Student: The target is the response regulatory domain of YrkP, an uncharacterized transcriptional regulatory protein from Bacillus subtilis.

Target sequence: RILVVEDDEDIGDLLEESLTRAGYEVLRAKDGKRALQLVNDSLDLVILDIMMPGISGIETCQHIRKSSNVPILFLTARSSTLDKTEGLLAGGDDYMTKPFSEEELHARVIAQL

Starting antibody Fv, numbered sequentially along each chain: VH: DVQLKQSGPGLVQPSQSLSITCTVSGFSLTSYNVHWVRQSPGKGLEWLGVIRTDGKTLYNAAFISRLTISKDNSKSQVFFKMNSLQANDTGIYYCGREYGVWGIDYWGQGTSVTVSS VL: DIQMTQTTSSLSASLGDRVTISCRASQDIKQLLNWYQQKPDGTVKLLIYYADKLQSGVPSRFSGSGSGTDYSLTISNLEQEDIATYFCQQVYSDNATFGGGTKLEIK

Predicted complex (target, then binder):
């Protein structure tokens, strides 16, 4: 079971379609507040966009870590070292830059599972 | 059928330890974190700490020197122990199941604790 | 610690009324705020999570709103069973602090 946290519906739809074809059960959240509601021990992975309105992806990760060690794969439109450093300090596990291939998505998901 | 049932003594002498057992049913301690909260006439509701599914604990800094939370997953039991009780520790102590991040959806019935000489 | 203030400690209203209970945070808590109902017998129930989301099984006459530092719980069409004390709780910081509570009585 994978939680996809992405405010862009097109990117969220793409992620859900690709992961569902690969046999994963997918949950969707379009902001950090909804993501925090859905965190529980039945999740195997969280895919989390860094740039979101309201609670940022970095802040969302920090709050998830209060309750869970669930693997977190960040999605970003940027590959800057600062965002990667802040994500790791907040407790994130890996990064994937947008745009991404389906092959890269599946490889990184498998690596975290 | 989610339930949290609390046991433990209601009357405690000053400087003694408080022990409460929270026995859960309808969910697994390997799937849900459990929180402890107390309610006192002078301070209202106070969050005391949480034990996570993996056994890690986080405590309110004001209580960390005298509070220990532990569990036995196979017995569905969470254990609360607080040392060196004083009169201002009088209150009702609750265990509760985590909802989302640090919300509490199901609460135990409470354990009334009176600290007297 | 983030302080949570419920300035109204006690409130009386009539059956059928609309009641609003306020909660203020000492800093922005980004809607990470829950509302609880404590009945006179001591039982506690989660009503609203994350400022405005209704918990399953809670009557739709309950609603939550707010952002930043200011939050409200609204009860429309007040019923006898709504006699209780209502607490807000922030979960933004590492110490999940509660408001002092608002006791609701029906005339």
């Amino acid at each position: 079971r994978i939680l996809v946290v992405e405010d862009d519906e097109d990117i969220g739809d793409l992620l859900e379609e690709s992961l569902t074809r690969a046999g994963y059960e997918v949950l969707r959240a379009k902001d950090g507040k909804r993501a925090l509601q859905l965190v529980n021990d039945s999740l195997d992975l969280v895919i989390l966009d860094i740039m979101m309105p309201g609670i940022s992806g970095i802040e969302t990760c920090q709050h998830i870590r209060k309750s869970s060690n669930v693997p977190i794969l960040f999605l970003t439109a940027r590959s800057s070292t600062l965002d990667k450093t802040e994500g790791l300090l907040a407790g994130g596990d890996d990064y994937m830059t947008k745009p991404f291939s389906e092959e890269e998505l599946h490889a990184r998901v498998i690596a975290q599972l | 059928d989610v339930q949290l049932k609390q046991s433990g003594p209601g009357l405690v002498q000053p400087s003694q330890s408080l022990s409460i057992t929270c026995t859960v049913s309808g969910f697994s301690l390997t799937s849900y974190n459990v929180h402890w909260v107390r309610q006192s006439p002078g301070k209202g509701l106070e969050w005391l700490g949480v034990i996570r599914t993996d056994g890690k604990t986080l405590y309110n800094a004001a209580f960390i020197s005298r509070l220990t939370i532990s569990k036995d997953n196979s017995k569905s039991q969470v254990f609360f122990k607080m040392n060196s009780l004083q009169a201002n520790d009088t209150g009702i102590y609750y265990c509760g199941r985590e909802y989302g991040v640090w919300g509490i959806d199901y609460w135990g019935q409470g354990t009334s604790v009176t600290v007297s000489s | 610690d983030i302080q949570m203030t419920q300035t109204t400690s006690s409130l009386s209203a009539s059956l059928g009324d609309r009641v609003t209970i306020s909660c203020r945070a000492s800093q922005d808590i980004k809607q990470l705020l829950n509302w609880y109902q404590q009945k006179p017998d001591g039982t506690v129930k989660l009503l609203i999570y994350y400022a405005d989301k209704l918990q399953s099984g809670v009557p739709s006459r309950f609603s939550g709103s707010g952002s930043g530092t200011d939050y409200s719980l609204t009860i429309s069409n007040l019923e006898q069973e709504d006699i209780a004390t209502y607490f807000c709780q922030q979960v933004y910081s590492d110490n999940a602090t509660f408001g002092g509570g608002t006791k609701l009585e029906i005339k």

Tutor: All the structures and binding effects here come from computation, not measurement.

Student: What does heavy Arg52Ala do?

Tutor: Arg52, in CDR-H2, hydrogen-bonds to the target's Arg65 backbone and Asn69, and rests against Ser67 and Ser68. The mutation is predicted to be very harmful. No reliable binding pose emerges, probably because alanine has neither the reach nor the hydrogen-bond donors.

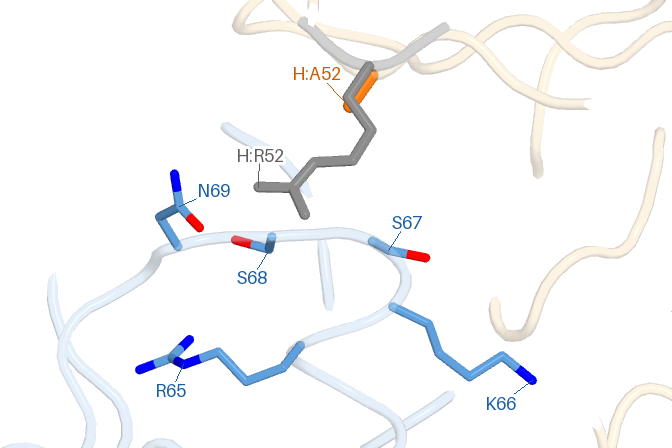
Heavy Arg52Ala is overlaid on the earlier pose near target Arg65 through Asn69, with the old side chain gray, the new one orange and target residues blue. The close-ups each come from a single predicted structure, whose polar contacts are dashed; the text goes by what most predictions agree on, which may be fewer bonds.

Student: And light Tyr92Pro, in CDR-L3?

Tutor: Tyr92 hydrogen-bonds to the target's Glu59 and lies against His63. Predicted affinity decreases sharply, and the pose is uncertain. Proline removes the aromatic ring and may also distort the loop.

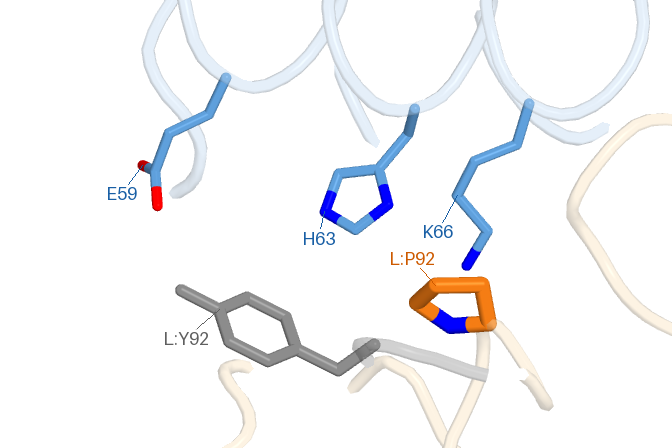
Light Tyr92Pro is overlaid on the earlier pose beside target Glu59, His63 and Lys66.

Student: What about heavy Asp54Ala?

Tutor: Asp54, in CDR-H2, hydrogen-bonds to Asn69 in a target loop. This candidate comes out far behind in the prediction, with no dependable pose. A methyl group cannot make that bond, which may explain the loss.

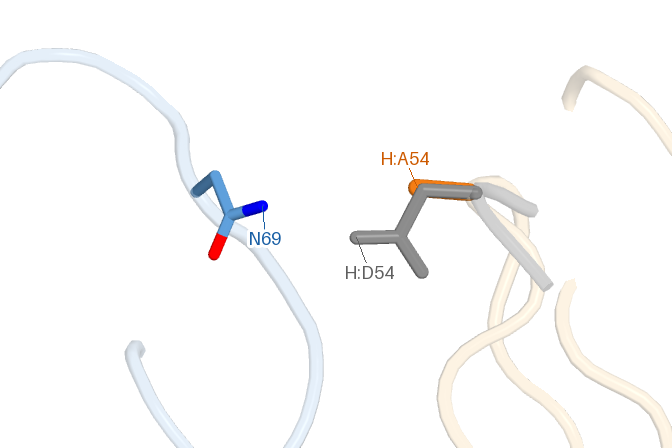
Heavy Asp54Ala is overlaid on the earlier pose next to target Asn69.

Student: How does light Asp94Tyr fare?

Tutor: Asp94, in CDR-L3, only grazes the target's Lys66. The mutation is predicted to destabilize the complex greatly, leaving its arrangement unclear. So faint a contact explains little, though a negative charge near that lysine may matter.

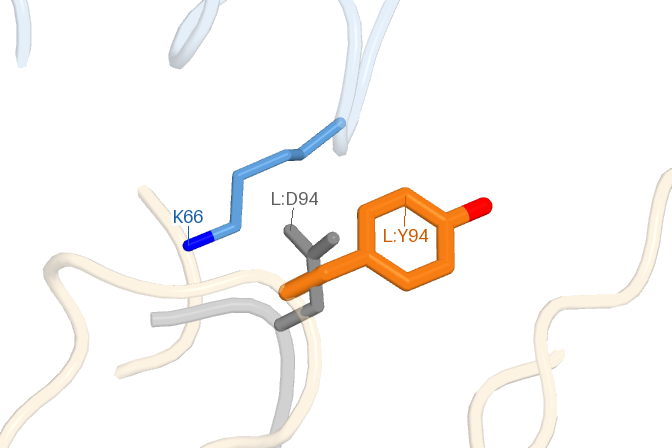
Light Asp94Tyr is shown with target Lys66.

Student: Suppose heavy Arg52Leu changes the residue that bonds to the target's Arg65 and Asn69.

Tutor: That is predicted to weaken binding severely, and no trustworthy pose results. Leucine is bulkier than alanine but equally unable to form side-chain hydrogen bonds, so bulk alone seems insufficient.

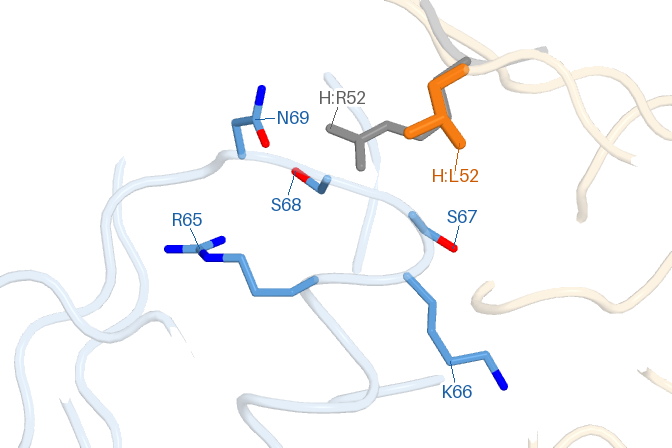
Heavy Arg52Leu is overlaid on the earlier pose along target Arg65 through Asn69.

Student: What happens with light Lys30Arg?

Tutor: Lys30, in CDR-L1, forms a salt bridge with the target's Glu59. Predicted affinity decreases steeply, and the antibody cannot be placed with confidence. The charge is preserved, so the contacts give no clear reason; arginine's broader tip may fit poorly.

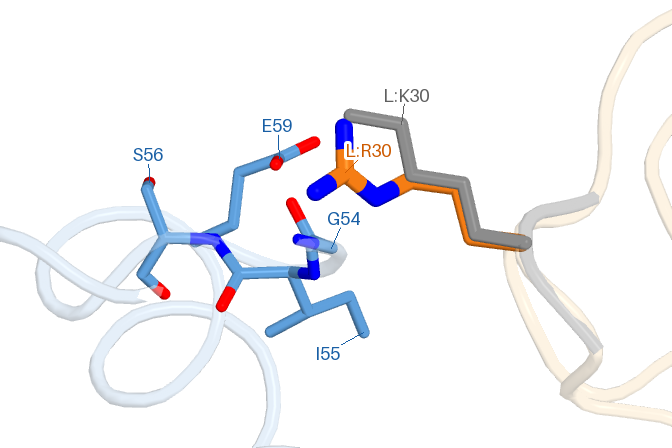
Light Lys30Arg is overlaid on the earlier pose near target Gly54, Ile55, Ser56 and Glu59.

Student: How about heavy Asn33Asp/light Val91Lys?

Tutor: Asn33, in CDR-H1, hydrogen-bonds to the target's Ser67 backbone, while the backbone of Val91, in CDR-L3, bonds to Lys66. The pair is predicted to be highly harmful, and the pose is unresolved. Aspartate loses an amide donor, and lysine might be repelled by Lys66, but their effects cannot be separated.

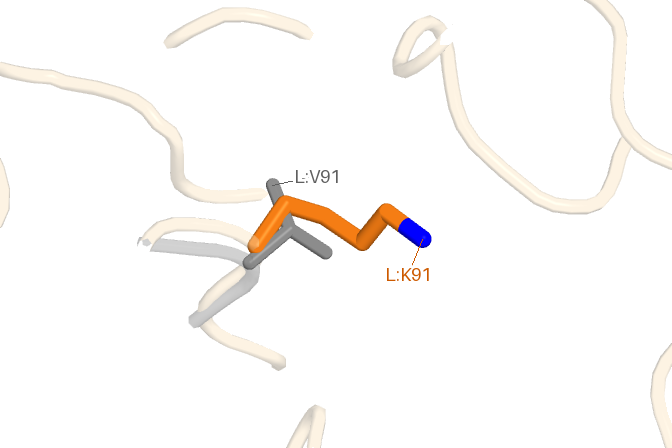
Light Val91Lys is overlaid on the earlier pose, with no target residue near enough to draw.

Student: What of heavy Arg52Pro, at the position facing the target's Arg65 through Asn69?

Tutor: It comes out well behind in the prediction, without a convincing pose. Like alanine and leucine, proline lacks arginine's long polar side chain, the likeliest common cause.

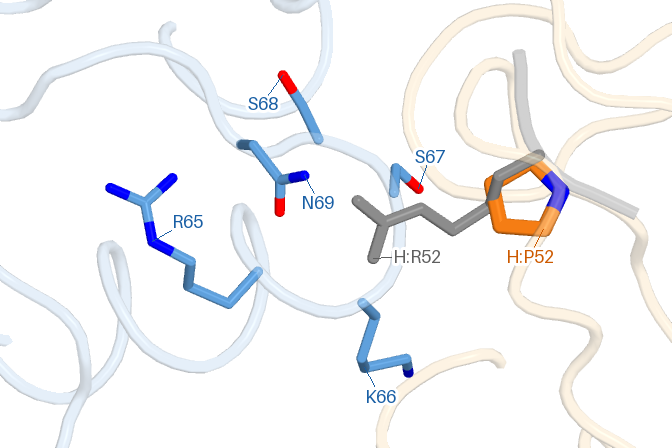
Heavy Arg52Pro is overlaid on the earlier pose facing target Arg65 through Asn69.

Student: And light Tyr50Gln?

Tutor: Tyr50, in CDR-L2, sits against Lys33, Leu36 and Gln37 on a target helix. The mutation is predicted to weaken binding drastically, with no settled pose. Flexible, polar glutamine probably cannot cover that patch as a flat ring does.

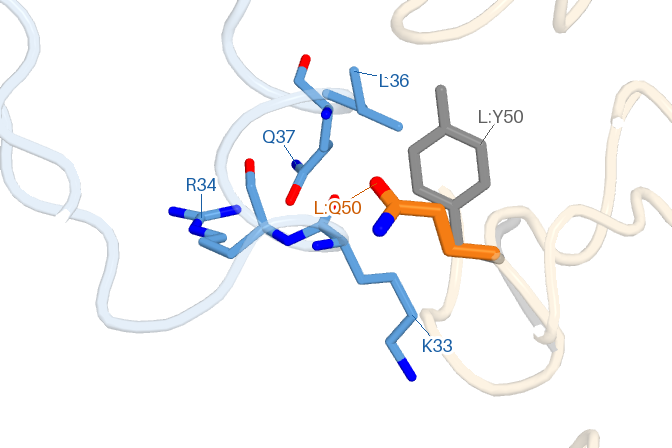
Light Tyr50Gln is overlaid on the earlier pose by target Lys33, Arg34, Leu36 and Gln37.

Student: What does light Gln31Glu do?

Tutor: Gln31, in CDR-L1, leans on the target's Lys33. Predicted affinity decreases, and the pose is in doubt. An acid beside a lysine looks attractive, so the contacts do not explain this. The starting design remains the current lead.

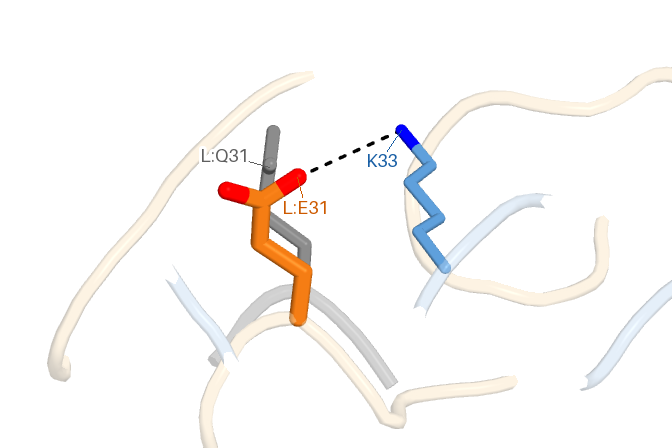
Light Gln31Glu is shown beside target Lys33.

Student: What about heavy Thr53Ser/light Gln31Lys?

Tutor: Thr53, in CDR-H2, touches and hydrogen-bonds to the target's Asp41, and Gln31 meets Lys33. Together the mutations are predicted to destabilize the complex severely, and no firm pose appears. Serine gives up a methyl group and lysine brings like charges together; either could be responsible.

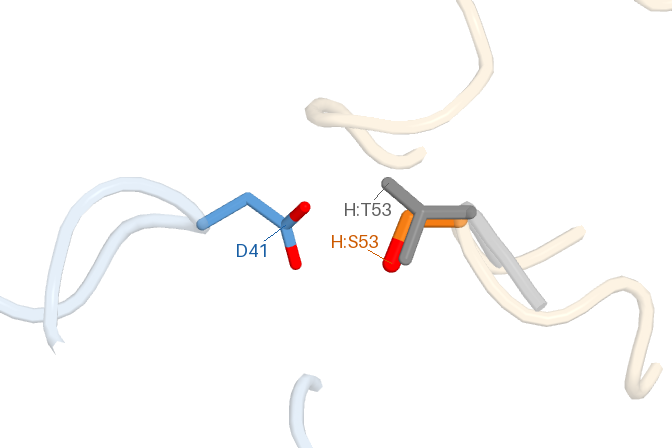
Heavy Thr53Ser is overlaid on the earlier pose next to target Asp41.

Student: How does light Lys53Glu turn out?

Tutor: Lys53, in CDR-L2, has no consistent contact with the target. The mutation is predicted to be helpful, and this candidate becomes the current lead. Glu53 just brushes the target's Gln37. Elsewhere, heavy Trp102 gains a hydrogen bond to the Lys66 backbone, and heavy Thr53 lets go of Asp41. The charge reversal probably suits the target's nearby Lys33 and Arg34.

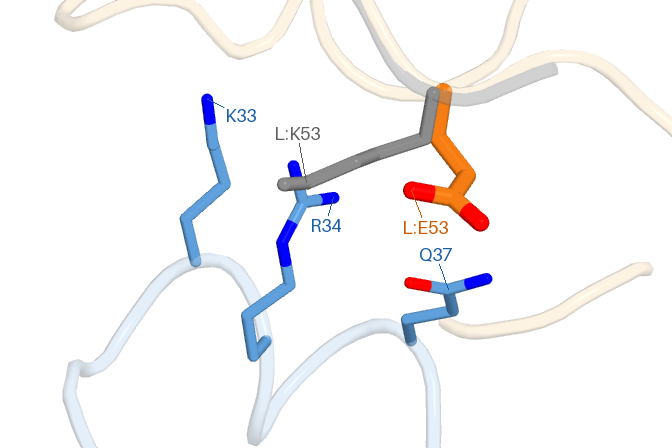
Light Lys53Glu is shown near target Lys33, Arg34 and Gln37.

Student: What if light Tyr50Phe is added?

Tutor: In the current lead, Tyr50 lies against the target's Lys33 and Leu36. Predicted affinity increases, so the mutation is carried forward. Phe50 keeps that packing, and its backbone hydrogen-bonds to Lys33. Heavy Trp102 loses its new bond, while heavy Val101 and light Lys30 slip off the target's Ser67 and Ile55, respectively. Taken with the glutamine result, this suggests the ring matters and the hydroxyl is dispensable.

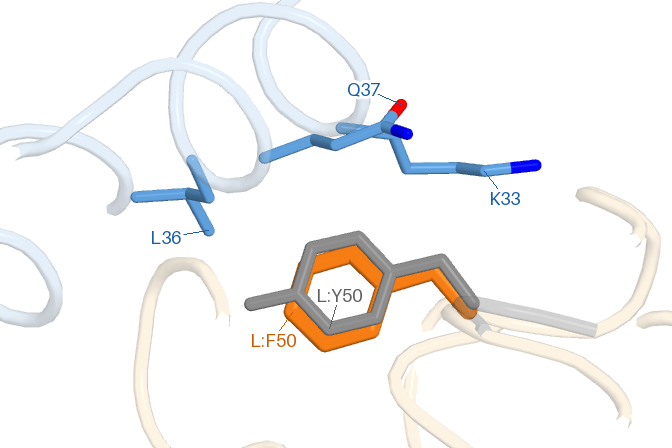
Light Tyr50Phe is shown against target Lys33, Leu36 and Gln37.

Student: And heavy Gly103Ile/light Gln31Phe on top of that?

Tutor: Gly103, in CDR-H3, makes no lasting target contact, while Gln31 now both touches and hydrogen-bonds to the target's Lys33. The pair comes out ahead in the prediction and joins the current lead. Phe31 nestles against Lys33 and Ile55, whereas Ile103 makes no steady contact.

Light Lys30, Phe50 and Glu53 gain packing with the target's Ile55, Gln37 and Lys33, respectively. Heavy Tyr99 loses contact with Gln37, and light Tyr92 its bond to Glu59. Phenylalanine may suit this nonpolar surface better than the charged residues tried here, but isoleucine could be shaping its loop, so neither earns sole credit.

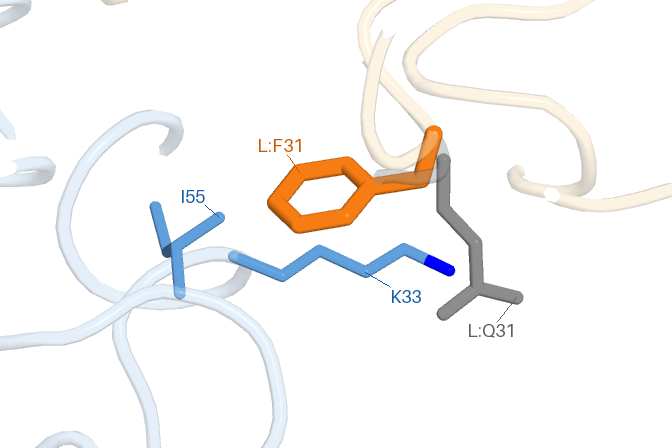
Light Gln31Phe is shown with target Lys33 and Ile55.

Student: What happens with heavy Val101Leu/light Asp94Asn?

Tutor: Val101, in CDR-H3, fits against the target's Leu36, Val39 and His63, with a backbone-to-backbone hydrogen bond to Leu36. Asp94 skims Lys66. This candidate is predicted to weaken binding greatly, so it is dropped.

Leu101 keeps the packing, reaches Ile64 and bonds through its backbone to His63 instead of Leu36, while Asn94 still hardly meets Lys66. Hydrogen bonds appear from heavy Trp102 to Lys66, light Glu53 to Gln37 and light Val91 to His63. However, heavy Asn33 and Arg52 lose their hold on Ser67, and light Tyr49 on Gln37. Leucine may shift the fit, or removing Asp94's charge may hurt, as the tyrosine result also allows.

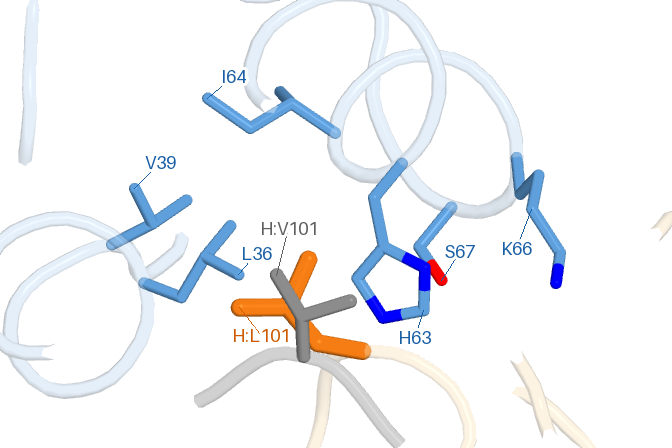
Heavy Val101Leu is shown among target Leu36, Val39, His63, Ile64, Lys66 and Ser67.

Student: Which design is best overall?

Tutor: The one carrying heavy Gly103Ile and light Gln31Phe/Tyr50Phe/Lys53Glu. It comes out far ahead of the start in the prediction, with a confidently modelled interface.

Its sequence is: VH: DVQLKQSGPGLVQPSQSLSITCTVSGFSLTSYNVHWVRQSPGKGLEWLGVIRTDGKTLYNAAFISRLTISKDNSKSQVFFKMNSLQANDTGIYYCGREYGVWIIDYWGQGTSVTVSS VL: DIQMTQTTSSLSASLGDRVTISCRASQDIKFLLNWYQQKPDGTVKLLIYFADELQSGVPSRFSGSGSGTDYSLTISNLEQEDIATYFCQQVYSDNATFGGGTKLEIK

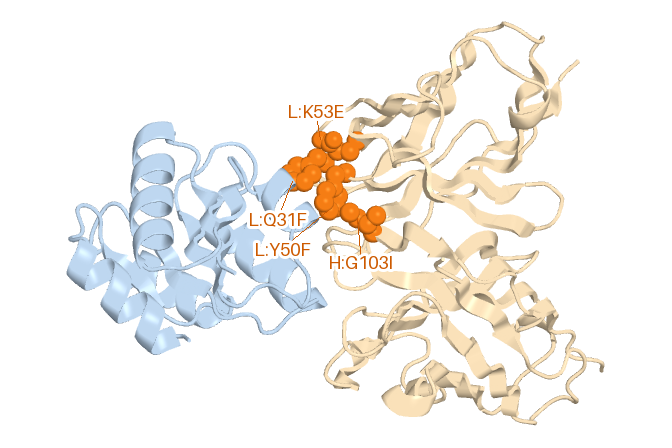
The final complex has the target in pale blue, the binder in pale orange and the side chains that differ from the start as orange spheres.

Student: So what does this target want from a binder?

Tutor: Along the target's Arg65 through Asn69, the predictions favor hydrogen-bonding side chains: heavy Arg52 and Asp54 have the clearest support, joined by heavy Asn33 and Glu98. Heavy Trp102 and the light Val91 backbone engage Lys66.

Around the target's Lys33, Leu36 and Gln37, they favor an aromatic ring at light 50, preferably phenylalanine, and acids at light 52 and 53, both of which form salt bridges with Lys33 in the final model. Light Phe31 spans Lys33 and Ile55, though it is tested only alongside heavy Ile103. Light Lys30 pairs with Glu59, light Tyr92 covers His63, and compact heavy Val101 fits against Leu36, Val39 and His63.

The predictions argue against nonpolar replacements at heavy 52 or 54, glutamine at light 50, glutamate at light 31, proline at light 92 and tyrosine at light 94. They also urge caution with conservative swaps, since even arginine at light 30 is predicted to be very harmful.